# Reading a minibinder interface on carbonic anhydrase 2

The starting design is a 73-residue minibinder that lays its second helix and first strand against a mostly helical surface of carbonic anhydrase 2 from a Gammaproteobacteria bacterium. All structures and binding effects here are computed, and none is measured.

Target: MKDEIEDIFRNNRSWAEKISLEEPDFFHRLSQIQNPEFLWIGCSDSRVPANQITGLLPGELFVHRNVGNIIQLNDINCMTAVKFAIEELKVANIIICGHYKCSAVKAVLDNSAEGLVKKWLEPLGLLYQKNKLEFADLSPEASHNKLCELNVKAQVNSLCRSNSVLDRWENNQALNIYGLIYDIQDGLLKDLQVSISSKDDLFEFQSTAYF

Starting binder: GIKEEMEEYLEEIKKELKEAAKELSREEFKEFARELLRIFYDKYKDNNIAFNPDIYVNEDGEVVYLDLSVRVR

Folding the sequences together gives this model.
């Protein structure tokens, strides 16, 4: 048991040494400024590590994660990350990344969530009920995949309703929002083709996604 | 004011969408709804609005969800 935490420290030293050998000034430069080009909003699932999936180094990706990659405008935690990324760090790109085989999505389909998890997943539950007829003839696996993808689309819509996003576009400042899904079976990102870069794009997305 | 004008227009759109849902297939309804909402959006988009339409019609032609609220930012 105590040797498990020592492994973490040993691995951390090895990782830092490897980076420093390739780029001796890396950590000093990193300590001077935080200037990421991307905000990542994804699931807390241990199989979905943002920096590794994107190949981005420390300092290049600002990260928010929660169970089910859910974005609620009344969630101070998520909205603080969004506001800071857009207004202070001035990221030009936001990735909303769901994943297949998401346990939060499965719990909604199975109606098996309890307690805090059930409360947290209420928006996903409403999304499923609103679209339930679209699932009527699907296998369990197809239903799971479909709701994983639909969830990402719903969270893109939710984020785009935030004041920080709308302010950026109304001031003619570029901001690109991508809806992606990660497949844990092959390690690849898929573009759900819900890229939003303007209020006009948002309207087109909303008007074609009458669930 | 402009907000009242928009709200009155959206009430007319709501009435037309509810009637269309009874007569059109889901695919035809989606195209009709998109057309009406685009006309509204194009008319008012320069007024710095937040418009977030959300509509769902089930297979029985019932409007399950209809939110056409708008606010001036």
């Amino acid at each position: 048991m105590k040797d498990e935490i020592e492994d973490i420290f040993r691995n951390n030293r090895s990782w830092a040494e490897k980076i420093s050998l390739e780029e001796p000034d890396f950590f000093h430069r990193l300590s001077q400024i935080q200037n990421p080009e991307f905000l990542w909003i994804g699931c807390s699932d241990s199989r979905v590590p943002a920096n590794q999936i994107t190949g981005l180094l420390p300092g290049e990706l600002f990260v928010h994660r929660n169970v089910g990659n859910i974005i609620q405008l009344n969630d101070i935690n998520c909205m603080t990350a969004v506001k800071f990324a857009i207004e202070e760090l001035k990221v030009a790109n936001i990735i909303i990344c769901g994943h297949y085989k998401c346990s939060a999505v499965k719990a909604v389909l199975d109606n098996s969530a309890e307690g805090l998890v059930k409360k947290w997943l209420e928006p996903l539950g409403l999304l499923y009920q609103k679209n339930k007829l679209e699932f009527a003839d699907l296998s369990p696996e197809a239903s799971h995949n479909k709701l994983c993808e639909l969830n990402v689309k719903a969270q893109v819509n939710s984020l785009c309703r935030s004041n920080s996003v709308l302010d950026r576009w109304e001031n003619n400042q570029a901001l690109n929002i991508y809806g992606l899904i990660y497949d844990i079976q092959d390690g690849l990102l898929k573009d759900l083709q819900v890229s939003i870069s303007s209020k006009d794009d948002l309207f087109e997305f909303q008007s074609t996604a009458y669930f | 004011g402009i907000k009242e004008e928009m709200e009155e227009y959206l009430e007319e759109i709501k009435k037309e969408l509810k009637e269309a849902a009874k007569e059109l297939s889901r695919e035809e309804f989606k195209e009709f709804a998109r057309e009406l909402l685009r006309i509204f959006y194009d008319k008012y988009k320069d007024n710095n609005i937040a418009f977030n339409p959300d509509i769902y019609v089930n297979e029985d032609g019932e409007v399950v969800y209809l939110d056409l609220s708008v606010r001036v930012r």

Binder residues L37, R38, Y41 and F51 gather around target F203, while the binder's last residue, R73, reaches target D167 and E170. Throughout, positions up to 73 belong to the binder and higher numbers to the target.

## Helix 2 and the neighboring strands

The first variant is R34→V/N52→Q. R34 lies against target S207 and T208, while N52 meets R161 and hydrogen-bonds to Q206. Checked in silico, the pair looks like a downgrade. No reliable pose emerges, so we cannot tell whether the shorter valine or the longer amide is responsible.

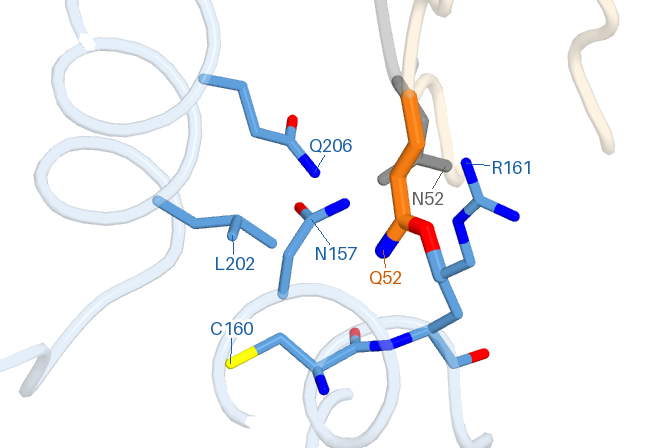
N52→Q near target R161, L202 and Q206, with the old side chain gray, the new one orange and target residues blue. Each close-up shows one of several predicted models, with close polar atoms joined by dashes; the description keeps to bonds found in a majority of the models.

In R26→K/Y65→A, the arginine only grazes target E134 and Y210, and the tyrosine rests on K130. Versus the running best, this variant is probably an equally good binder. K26 forms a salt bridge with E134 and A65 still reaches K130, suggesting that the ring at 65 is dispensable here. The starting design stays.

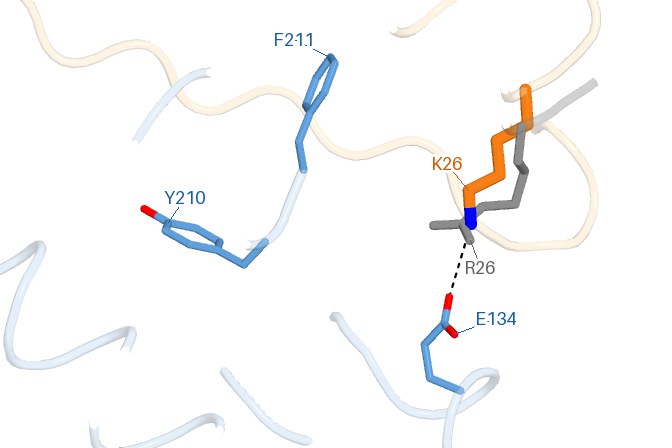
R26→K beside target E134, Y210 and F211.

A50→D/N52→F replaces an alanine that brushes target L166 and the asparagine beside R161 and Q206. With these substitutions, predicted association improves, and the variant becomes the running best. D50 forms a salt bridge with target K199, while F52 fits against R161, L166 and L202. Charge pairing and the covering of two leucines plausibly outweigh the lost hydrogen bond, though either substitution could supply the gain.

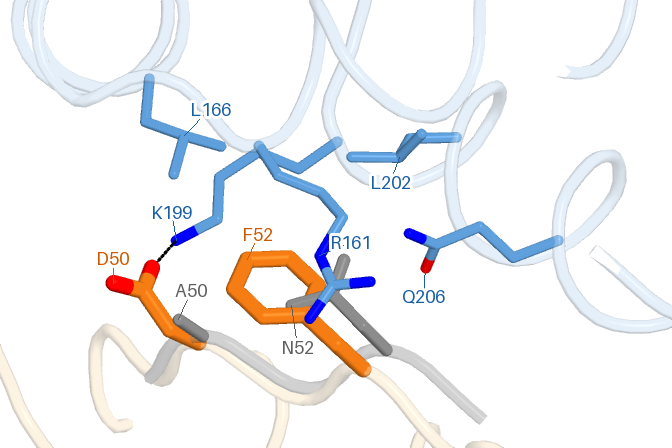
A50→D/N52→F among target R161, L166, K199, L202 and Q206.

## Around target F203 and Q206

L37→A/Y41→A shortens two side chains that touch target F203. Y41 also hydrogen-bonds to D200 and the backbone of K199. Once both are alanine, the binder is expected to grip far more loosely than the running best, and the model cannot place it with confidence. Methyl groups presumably leave F203 poorly covered, and they cannot replace the tyrosine's hydrogen bonds.

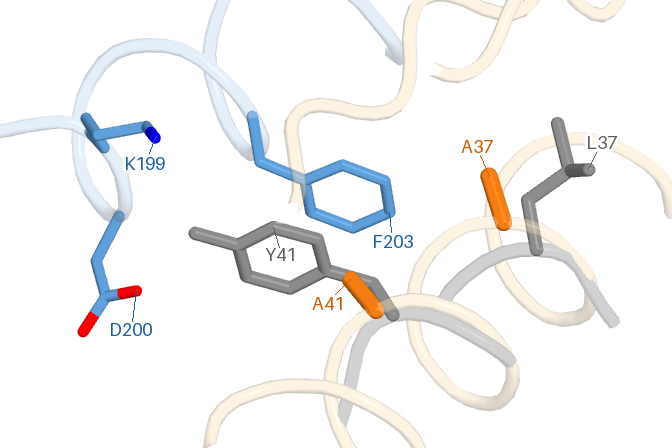
L37→A/Y41→A laid onto the earlier design's pose, with target K199, D200 and F203.

Next is P53→F/R71→Y. The proline makes glancing contact with target Q206, and the arginine hydrogen-bonds to N163. For this variant, computed binding strength grows, and both substitutions are carried forward.

F53 lies against target F203, Q206 and S207, and backbone hydrogen bonds link it to R161 and Q206. Binder F51 also gains a backbone bond to Q206, whereas Y71 makes no lasting contact. Position 53 is the likelier source of the gain, although it is not tested alone: replacing proline frees a backbone NH, and the ring adds nonpolar surface.

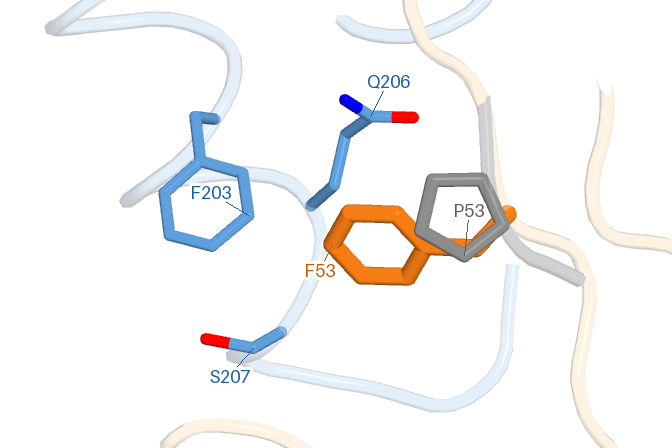
P53→F with target F203, Q206 and S207.

## The binder's strands and their surroundings

V63→I/V72→L enlarges two residues that have no sustained contact with the target. In silico, this looks like a wash, and the running best stays. Neither new side chain engages the target. Hydrogen bonds appear elsewhere while binder K45 loses its salt bridge to target D200, with little apparent net effect.

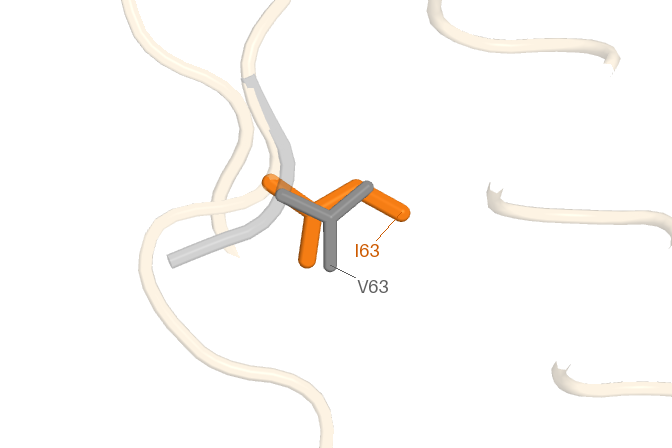
V63→I, with no target residue close enough to be drawn.

F29→D/F52→A/V57→A/R73→S combines four substitutions. F29 skims target Y210, F52 covers R161 and L166, V57 sits off the interface, and R73 meets D167 and E170. Versus the running best, the variant is probably a far weaker binder. Its pose is unresolved. Losing the ring at 52 and the salt bridge to D167 could each hurt, as could a disturbed binder core.

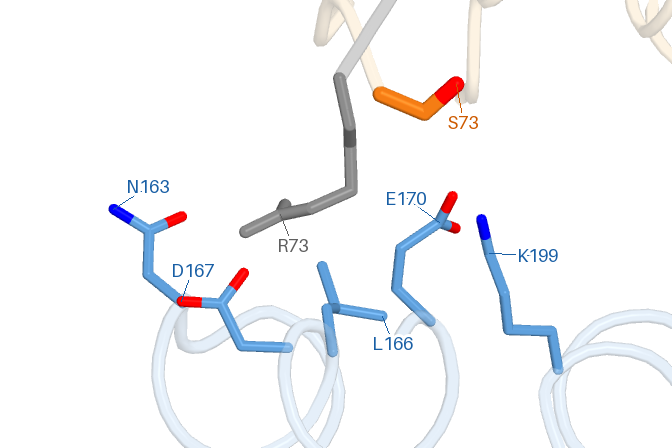
R73→S near target N163, L166, D167, E170 and K199.

## Charged residues and the strand edge

In R26→K/R34→K/D50→G/F51→L, R26 touches target L133, R34 hydrogen-bonds to S207, and D50 pairs with K199. F51 contacts F203 and bonds through its backbone to Q206. With all four substitutions, modelled association deteriorates sharply.

K26 and K34 find target E134 and E204, but the hydrogen bonds to S207 vanish and G50 loses touch with the target. L51 still meets F203, yet positions 51 and 53 both lose their backbone bonds to Q206. New salt bridges apparently cannot make up for these losses.

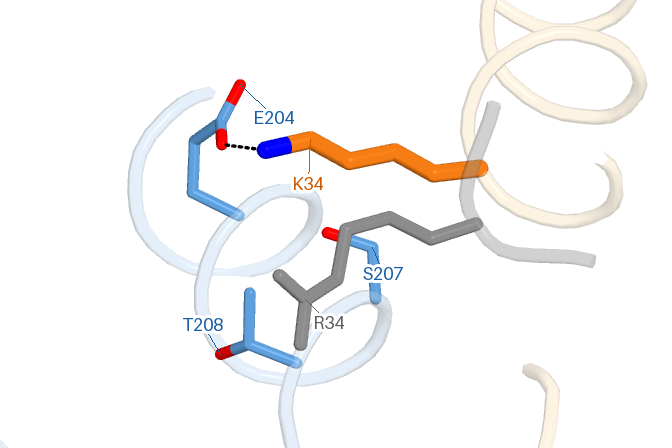
R34→K beside target E204, S207 and T208.

R38→K/F51→I alters both residues' side chains beside target F203, where R38 also pairs with E204 and F51 bonds to Q206. Once the pair is changed, the binder is predicted to grip more loosely than the running best. K38 keeps the F203 contact but loses the salt bridge, and I51 merely brushes Q206. Arginine's reach and phenylalanine's broad face may both suit this spot.

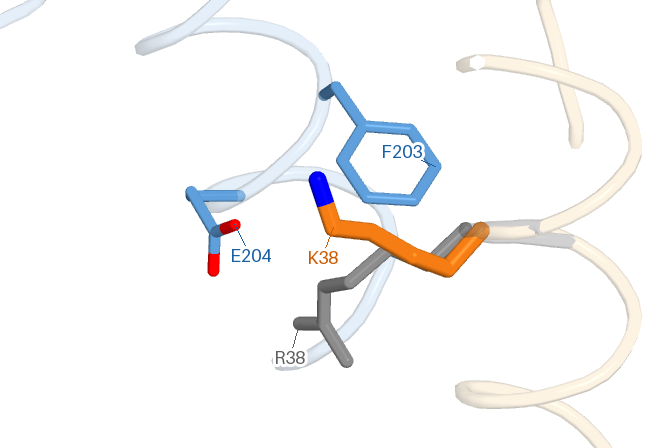
R38→K with target F203 and E204.

## Away from the contact surface

K3→L/K15→E/V57→L/V63→I changes two residues in the first helix, one in the first strand and one in a loop, none in regular contact with the target. For this variant, predicted binding strength grows, making it the running best. The new residues also stay off the target. Binder R73 gains a hydrogen bond to N163 and K45 loses its salt bridge, but a similar exchange accompanied the neutral V63→I/V72→L. The contacts do not explain the gain, which might come from within the binder's fold.

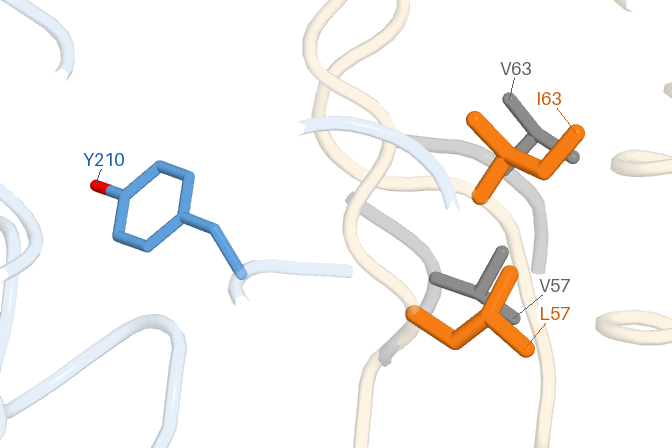
V57→L/V63→I with target Y210.

## The aromatic center and its flanks

In L37→K/K45→R/F53→E/R73→L, L37 and F53 adjoin target F203, K45 grazes D200, and R73 forms a salt bridge with D167. Checked in silico, the set looks like a major downgrade, without a trustworthy pose. Charges beside F203 would be costly to bury, and leucine cannot pair with D167, but the effects are not separable.

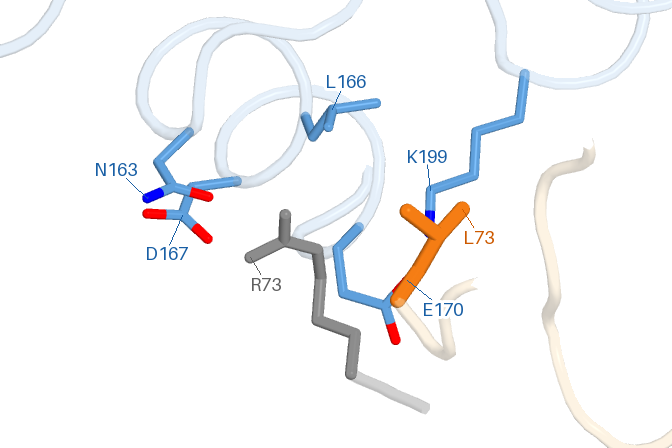
R73→L laid onto the earlier design's pose, near target N163, L166, D167, E170 and K199.

F52→N/F53→Q exchanges rings for amides. F52 lies against target R161 and L202, and F53 against F203, Q206 and S207. Versus the running best, this is probably a much weaker binder. N52 retains only R161. Q53 hydrogen-bonds to S207 and Y210 but gives up F203 and the backbone bond to Q206. Despite new salt bridges elsewhere, this patch appears to prefer nonpolar cover.

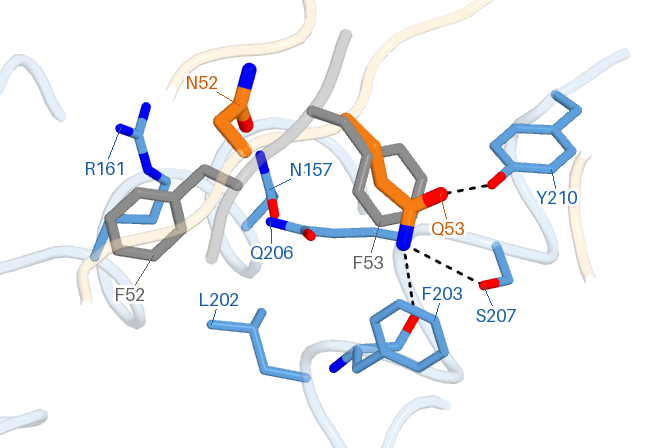
F52→N/F53→Q among target R161, L202, F203, Q206, S207 and Y210.

In R34→K/Y65→F, the arginine bonds to the backbone of target S207 and touches F211, while the tyrosine leans on K130. With this pair, predicted association falls steeply. F65 keeps its contact, but K34 turns to E204 and abandons S207 and F211. Since position 65 earlier tolerated alanine, the arginine is the likelier loss. Its guanidinium group offers a flat face and hydrogen-bond geometry that lysine lacks.

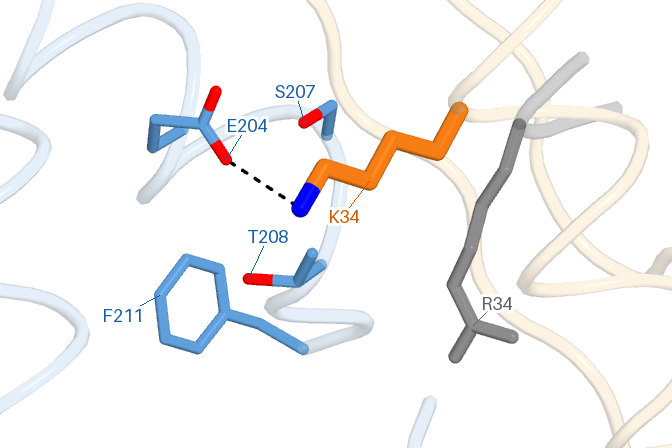
R34→K with target E204, S207, T208 and F211.

K30→R/F52→Y changes a lysine resting on target F211 and the ring beside R161 and L202. Once these are made, the binder is expected to hold far more loosely than the running best. R30 still touches F211, while Y52 keeps R161 but loses L202. The added hydroxyl may fit poorly in this nonpolar site, though R30 could share the blame.

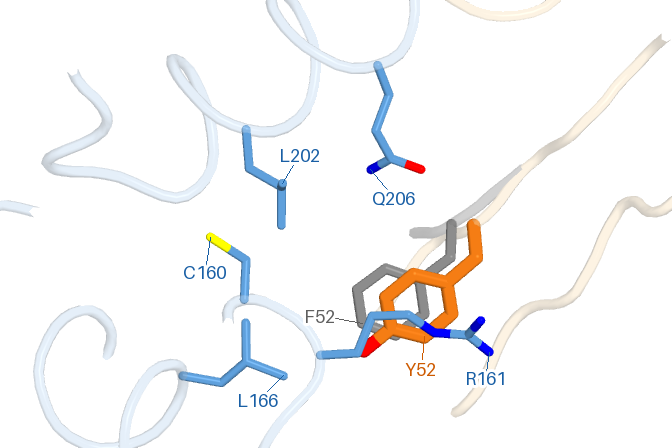
F52→Y near target R161, L166, L202 and Q206.

## The interface rim

In K45→V/I49→L/E59→Y/Y65→F, K45 brushes target D200, I49 bonds through its backbone to K199, E59 touches L133, and Y65 touches K130. For this variant, computed binding strength shrinks greatly. V45 loses contact, while the other three keep their partners. Binder Y41 loses its bonds to the backbone of K199 and D200, and R34 leaves F211. A shift in seating may be responsible, but the contacts identify no single cause.

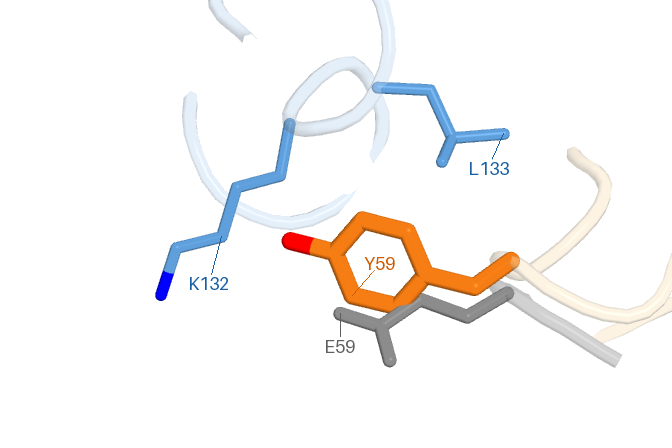
E59→Y beside target K132 and L133.

## What the predictions favor

The best design overall carries K3→L/K15→E/A50→D/N52→F/P53→F/V57→L/V63→I/R71→Y. It is predicted to bind far better than the start, with a confidently modelled interface.

Final binder: GILEEMEEYLEEIKEELKEAAKELSREEFKEFARELLRIFYDKYKDNNIDFFFDIYLNEDGEIVYLDLSVYVR

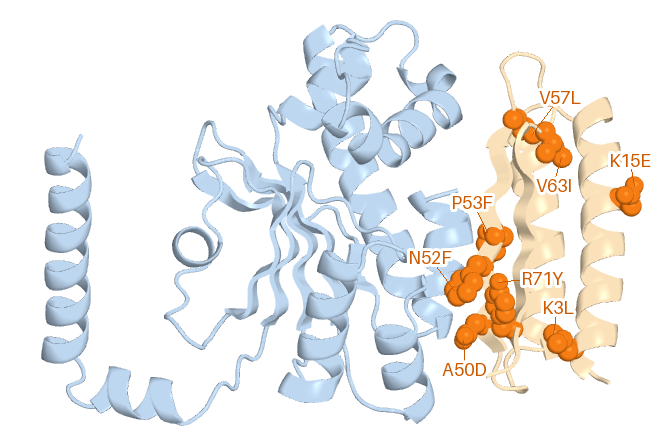
The whole final complex, with the target pale blue, the binder pale orange and side chains that differ from the start as orange spheres.

Because every variant changes several residues, preferences at single positions remain inferences. The predictions favor large nonpolar or aromatic side chains around target F203, supplied by binder L37, Y41, F51 and F53, with phenylalanine at 52 against R161 and L202. They also favor a strand backbone free to hydrogen-bond with target Q206.

Around that center, the favored polar partners are binder R34 for target S207, R38 for E204, the Y41 hydroxyl for D200, D50 for K199 and R73 for D167. Binder positions 26 and 65 appear more forgiving, and the salt bridge from K45 seems optional.

The predictions argue against small, charged or amide side chains in place of the central hydrophobic residues, against tyrosine at 52, and against treating lysine as an equivalent of arginine at 34 or 38.